# Side-chain swaps in a minibinder against a TnpC homeodomain protein

The binder covers one face of a target helix and the loop after it. Two leucines and a phenylalanine form a nonpolar strip there, bordered by charged residues and glutamines and ending at a glycine and a proline. The target is a transposase TnpC homeodomain domain-containing protein from Methylobacterium, possibly just one domain of it.

Target sequence: MTEPTSTIDADEAAFLDLHGQREELERQLALVQLKRQFGPGQDAIDQATADEQSLLVSLDRVMTLIRAAEYKRLPNARRW

Starting minibinder, 74 residues: MSDARAIYLIVKAYQAGDYDRIERVVAGQDAESLVRTLKEIIASDYTPKGERILKNVLKILKVLRVEQAARKNQ

In silico complex, binder last:
């Protein structure tokens, strides 16, 4: 077997990248929520509402991937 | 947490009159960074009431920035 153990490091890097994506989406969501609350007219509020819905769809996708990755890591993270 | 999320929480706390919560959120963050980010947020277009709220929050963050800087020098 010539394969190194870098697969474990690559899996951890991918997991951390998913959390980075989640954090960025949550940042963008906060900005859009401020625009929805304080926007200067119905068109701006409607645009922010649409942007919010799109961000929530993206966040749900990222969270699904995070949960799947968590199942792969649970046995390794627990010691009795 | 991100600057934008912290600012959103601070705005909600300000609207609720919960000034202790504002201080708690800022204490966990870099106040200088929050001031810069809020200035960029305010550059967008808002209702006059929304603009006033955001500018009042900016005034509060500027005070807390001075207090946070003073604590770092102790």
């Amino acid at each position: 077997m010539t394969e190194p153990t870098s697969t474990i490091d690559a899996d951890e890097a991918a997991f951390l990248d998913l959390h980075g994506q989640r954090e960025e989406l949550e940042r963008q969501l906060a900005l859009v929520q401020l625009k929805r609350q304080f926007g200067p007219g119905q068109d701006a509020i409607d645009q922010a509402t649409a942007d919010e819905q799109s961000l929530l769809v993206s966040l749900d996708r990222v969270m699904t991937l995070i949960r799947a990755a968590e199942y792969k890591r649970l046995p390794n993270a627990r010691r009795w | 947490m991100s600057d934008a999320r912290a600012i959103y929480l601070i705005v909600k706390a300000y609207q609720a009159g919960d000034y202790d919560r504002i201080e708690r959120v800022v204490a966990g963050q870099d106040a200088e960074s929050l001031v810069r980010t809020l200035k960029e947020i305010i550059a967008s277009d808002y209702t006059p009431k929304g603009e006033r709220i955001l500018k009042n929050v900016l005034k509060i963050l500027k005070v807390l920035r001075v207090e946070q800087a003073a604590r770092k020098n102790q």

All structures and binding effects here are model predictions, and experiments might show something different. Each variant is compared with the template, the best design so far. Target residues are labeled as such, and all others belong to the binder.

## 1. Y8T

Y8, in helix 1, lies against target Q33 and L34. With threonine, predicted affinity is lower. No reliable pose emerges, but a short side chain probably cannot cover the same surface as the ring. Y8 stays.

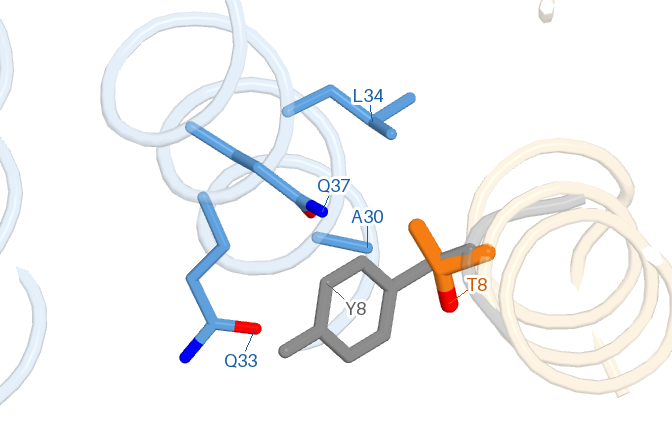
Y8T near target A30, Q33, L34 and Q37, with the old side chain gray, the new one orange and target residues blue. The close-ups each come from a single predicted structure, whose polar contacts are dashed; a bond that most other predictions lack is treated as absent in the text.

## 2. S2W

S2, in the loop before helix 1, touches target R27. Tryptophan is strongly disfavored by the calculation, so serine remains. The binder cannot be placed with confidence, perhaps because the indole is too bulky here.

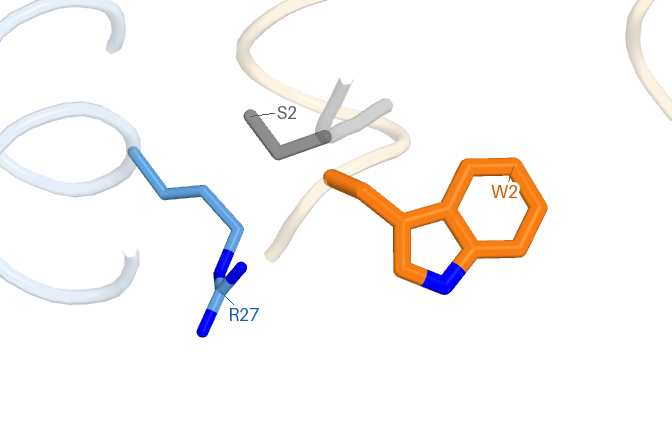
S2W beside target R27.

## 3. K12Q and L54F

K12 in helix 1 grazes target Q37, while L54 in helix 4 rests on target F38. Predicted affinity increases, and both swaps enter the template.

Q12 hydrogen-bonds to target Q37, F54 reaches target L34 and F38, and Y46 gains contact with target K35. Amide pairing and broader nonpolar coverage may both contribute, though this variant cannot separate them.

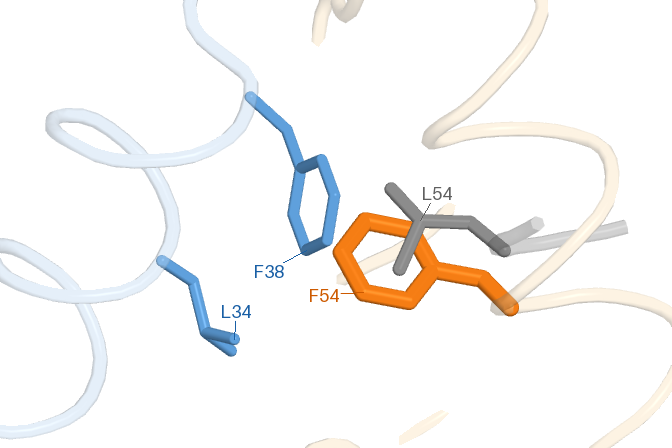
L54F with target L34 and F38.

## 4. Y8W and F54Y

Y8 covers target Q33 and L34, and F54 covers target L34 and F38. Predicted affinity decreases sharply, leaving the template unchanged. There is no dependable pose to inspect. A larger ring might crowd position 8, or a hydroxyl at 54 might be costly to bury.

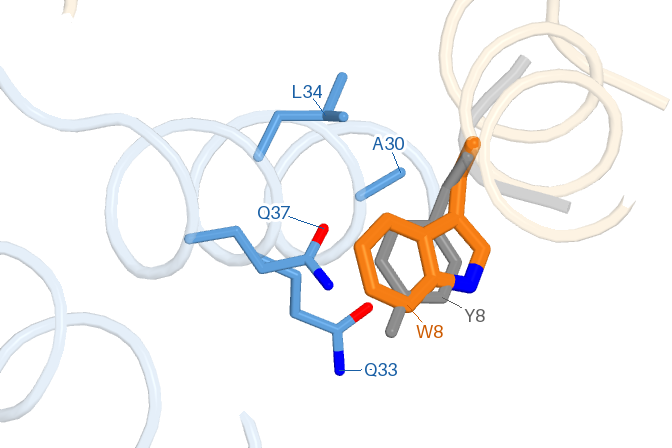
Y8W among target A30, Q33, L34 and Q37.

## 5. D45W

D45, in the loop between helices 3 and 4, hydrogen-bonds through its backbone to target K35. The swap is expected to hurt and is dropped.

W45 meets target L34, K35 and F38, and T47 adds contacts with target F38. However, I41 loses target L34, and Y46 loses target K35 and F38. The indole seems to displace useful neighbors.

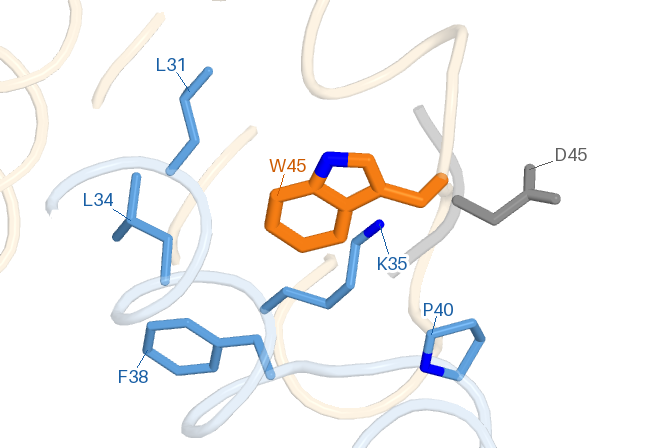
D45W with target L31, L34, K35, F38 and P40.

## 6. S44P

S44, in the same loop, only brushes target K35. Proline is computed to be highly unfavorable, so S44 stays. The contact remains marginal and does not explain the result. Proline's restricted backbone may strain the loop.

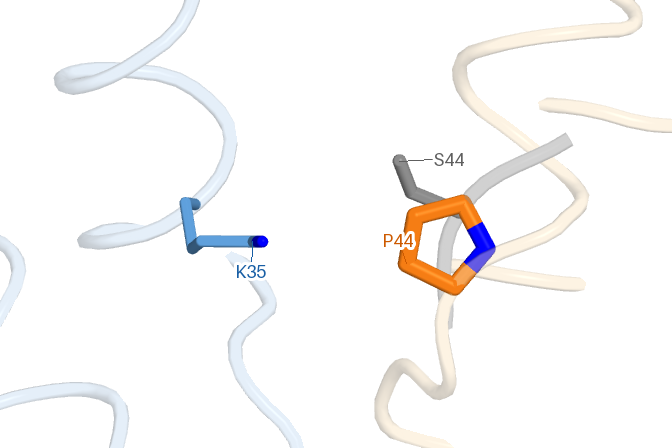
S44P near target K35.

## 7. R5V

R5 in helix 1 forms a salt bridge with target E26 in the starting design, but in the current template it merely skims target A30 and Q33. Predicted affinity is higher with valine, which is carried forward.

V5 sits against target E26. A compact side chain may fit better than a flexible arginine that is scarcely engaged.

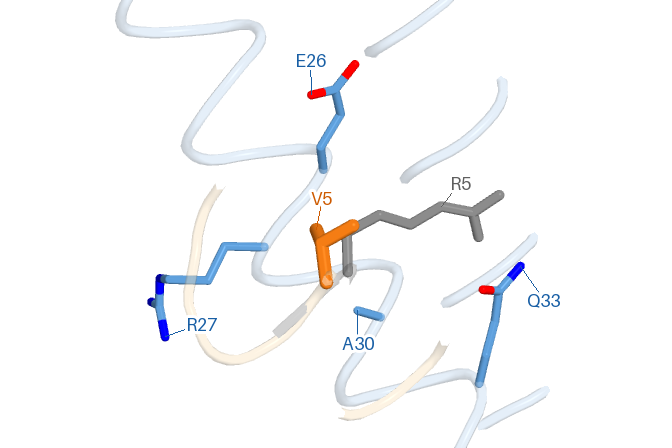
R5V among target E26, R27, A30 and Q33.

## 8. I41W

I41 in helix 3 nestles against target L31 and L34. Tryptophan gives much lower predicted affinity, and isoleucine is retained. W41 touches the same leucines, so its partners offer no explanation; the rigid ring may simply fit them less well.

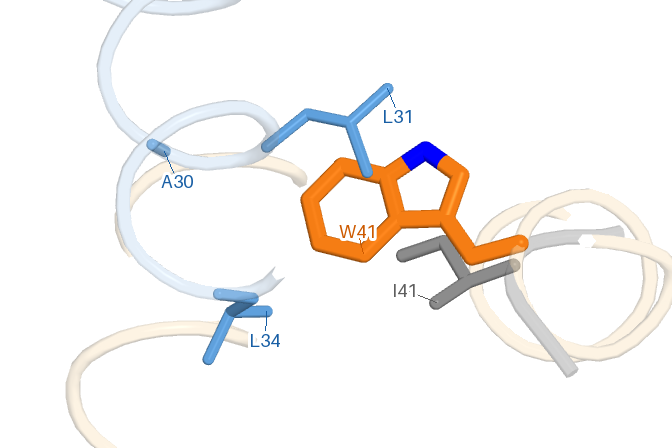
I41W facing target A30, L31 and L34.

## 9. S2R

S2 still contacts target R27. Arginine is expected to hurt considerably, and S2 stays.

R2 loses that contact and only just reaches target E23. Charge repulsion from target R27 is possible, but together with S2W, the result suggests a preference for a small residue.

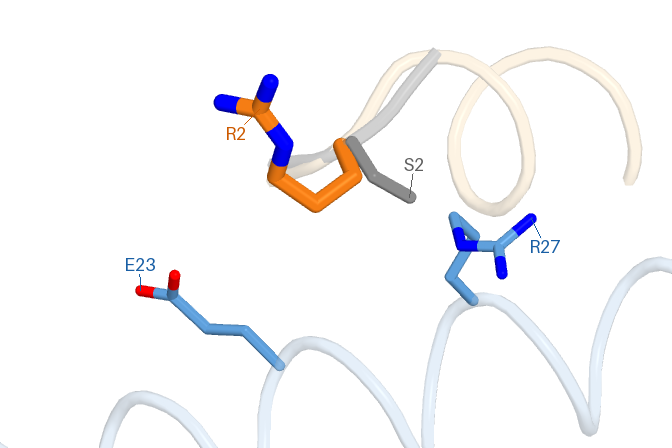
S2R with target E23 and R27.

## 10. T47N

Loop residue T47 shares a backbone-to-backbone hydrogen bond with target F38. Asparagine is favored by the calculation and joins the template.

N47 keeps that bond, leans on target F38 and hydrogen-bonds to the backbone of target G39. The D45 backbone bond to target K35 reappears, and K49 meets target F38. The small amide probably helps seat the loop on the end of the target helix.

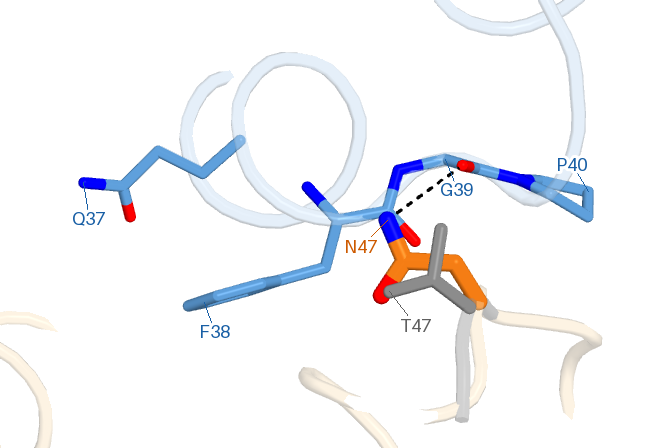
T47N beside target Q37, F38, G39 and P40.

## 11. Q15E

Q15 in helix 1, initially hydrogen-bonded to target Q37, now has only glancing contact with target Q37 and F38. Predicted affinity is about the same with glutamate, so the template stands.

E15 is equally peripheral, which may be why its charge is tolerated. The D45 backbone bond to target K35 disappears without evident cost.

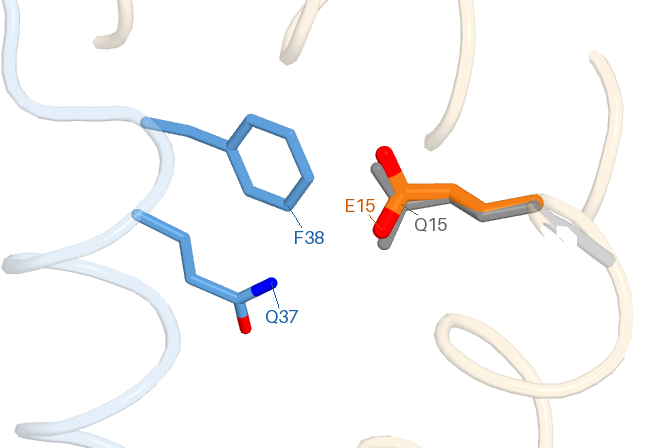
Q15E near target Q37 and F38.

## 12. N47W

N47 rests against target F38 and bonds to the backbones of target F38 and G39. The calculation strongly disfavors tryptophan, and N47 remains.

W47 contacts target L34, K35 and F38 but makes neither bond. Y46 and P48 gain contacts, D45 trades its former contacts for a salt bridge with target K35, and I41 loses target L34. The rearranged interface apparently cannot make up for what it gives up.

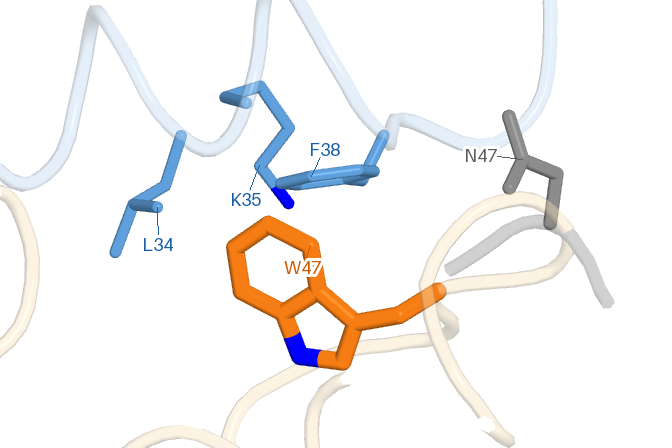
N47W with target L34, K35 and F38, the old binder overlaid on the new pose.

## 13. S44E and D45G

S44 grazes target K35, while D45 bonds to that lysine through its backbone and touches target P40. Predicted affinity is essentially unchanged, and neither swap is kept.

E44 forms a salt bridge with target K35, and Y46 gains target L34. G45 preserves the backbone bond but loses target P40. The gains and losses may cancel, or each may matter little.

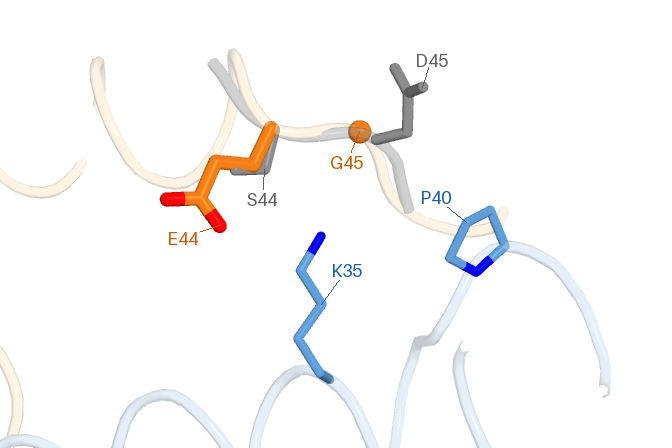
S44E and D45G beside target K35 and P40.

## 14. V5W

V5 lies against target E26. With tryptophan, predicted affinity decreases greatly, so valine stays.

The binder adopts a different pose, with W5 on target K35, G39 and P40 at the opposite end of the site. The ring may be hard to accommodate in the original arrangement.

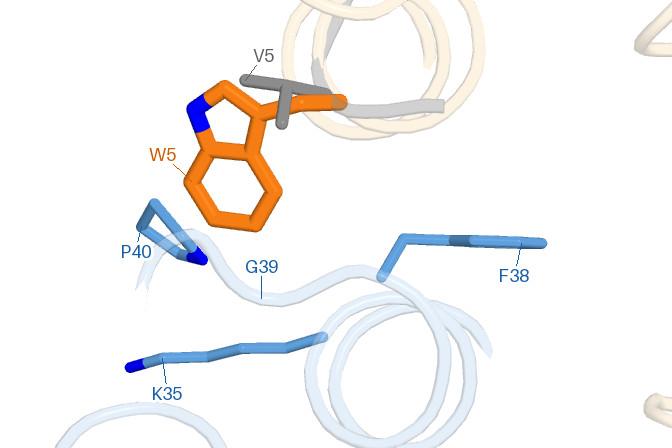
V5W with target K35, F38, G39 and P40, the old binder superimposed on the new pose.

## 15. D45L

D45 touches target P40 and makes its backbone bond to target K35. Leucine is computed to be very unfavorable and is set aside.

L45 lies on target K35, but Y46 loses target K35 and F38, and N47 loses its backbone bond with target F38. As with D45W, a bulky nonpolar residue seems to unseat the loop.

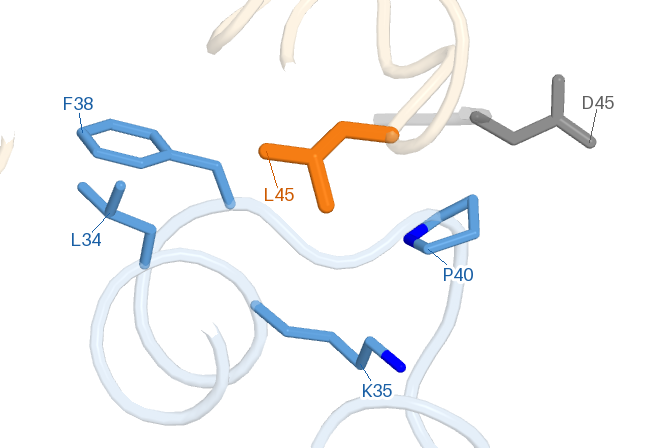
D45L among target L34, K35, F38 and P40.

## 16. N47I

N47 contacts target F38 and hydrogen-bonds to the main chain at target F38 and G39. Predicted affinity is far lower with isoleucine, and the template keeps asparagine.

I47 touches target L34 and F38 without either bond. P48 meets target P40 and K49 takes over the backbone bond to target F38, but D45 loses its contacts and I41 loses target L34. This echoes N47W and suggests that nonpolar bulk pulls the loop out of register.

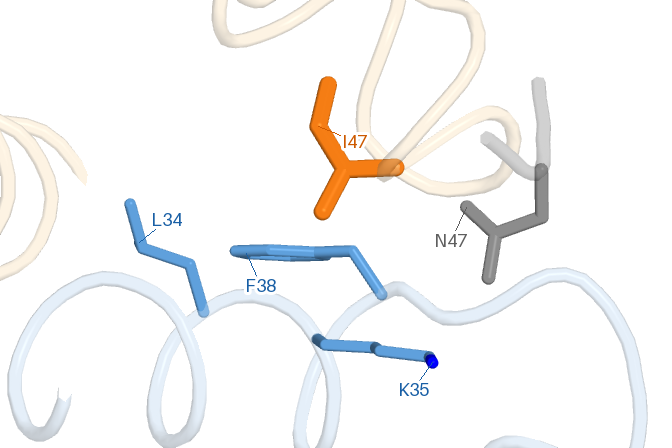
N47I with target L34, K35 and F38, the old binder aligned to the new pose.

## 17. Q12K

Q12 hydrogen-bonds to target Q37, and this swap restores the starting lysine. It is expected to hurt substantially, so Q12 stays.

K12 hardly reaches target Q37, I41 loses target L34, and D45 loses its bond to target K35. Because F54 is unchanged, this variant isolates the value of glutamine in this template. Its amide, which can both donate and accept hydrogen bonds, likely makes it the better partner.

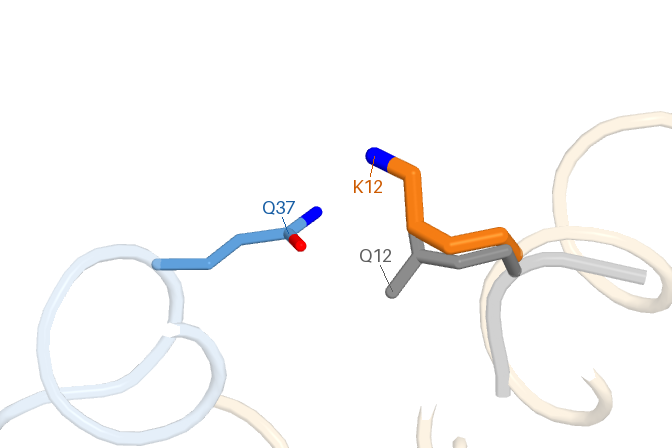
Q12K facing target Q37.

## 18. A4I and Y8I

In helix 1, A4 tucks against target R27 and L31, and Y8 covers target Q33 and L34. The pair is heavily disfavored by the calculation and is not adopted. No trustworthy pose results. Crowding at position 4, loss of the ring at 8, or both could be responsible.

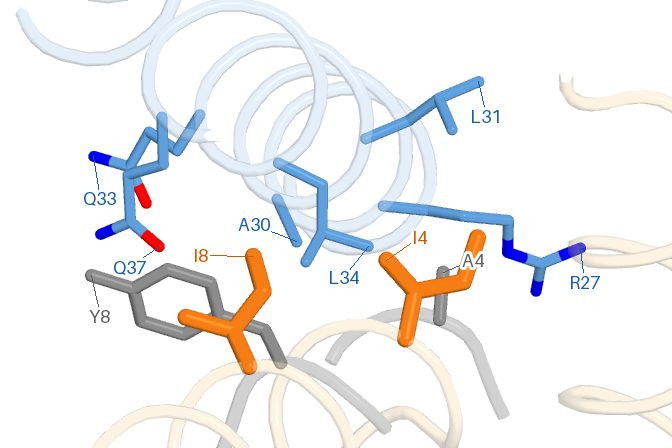
A4I and Y8I with target R27, A30, L31, Q33, L34 and Q37.

## What this target wants from a binder

The best design carries R5V, K12Q, T47N and L54F. Its predicted affinity is much higher than that of the starting design, and its interface is modeled with confidence.

Final sequence: MSDAVAIYLIVQAYQAGDYDRIERVVAGQDAESLVRTLKEIIASDYNPKGERIFKNVLKILKVLRVEQAARKNQ

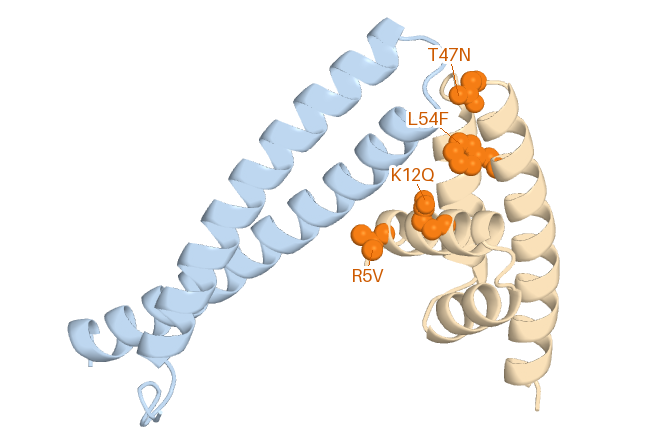
The final complex, with the target pale blue, the binder pale orange and side chains that differ from the start as orange spheres.

The predictions favor close nonpolar coverage of target L31, L34 and F38, supplied by A4, Y8, V11, I41, Y46, I53 and F54. Tyrosine is preferred to threonine at 8, and isoleucine to tryptophan at 41. The case for alanine at 4 and phenylalanine at 54 rests only on paired swaps, and V11, Y46 and I53 are untested.

Around this strip, the predictions favor neutral amides: glutamine at 12 for target Q37, and asparagine at 47 for the backbone of target F38 and G39. Near target E26 and R27 they favor compact residues, with serine at 2 and valine at 5. Glutamate at 15 is tolerated, as is S44E together with D45G.

The calculations argue against proline at 44, lysine at 12, large residues at 2 and 5, and nonpolar bulk at 45 and 47. A bigger side chain can touch more of this target and still lower predicted affinity, so each new contact should be weighed against what its neighbors lose.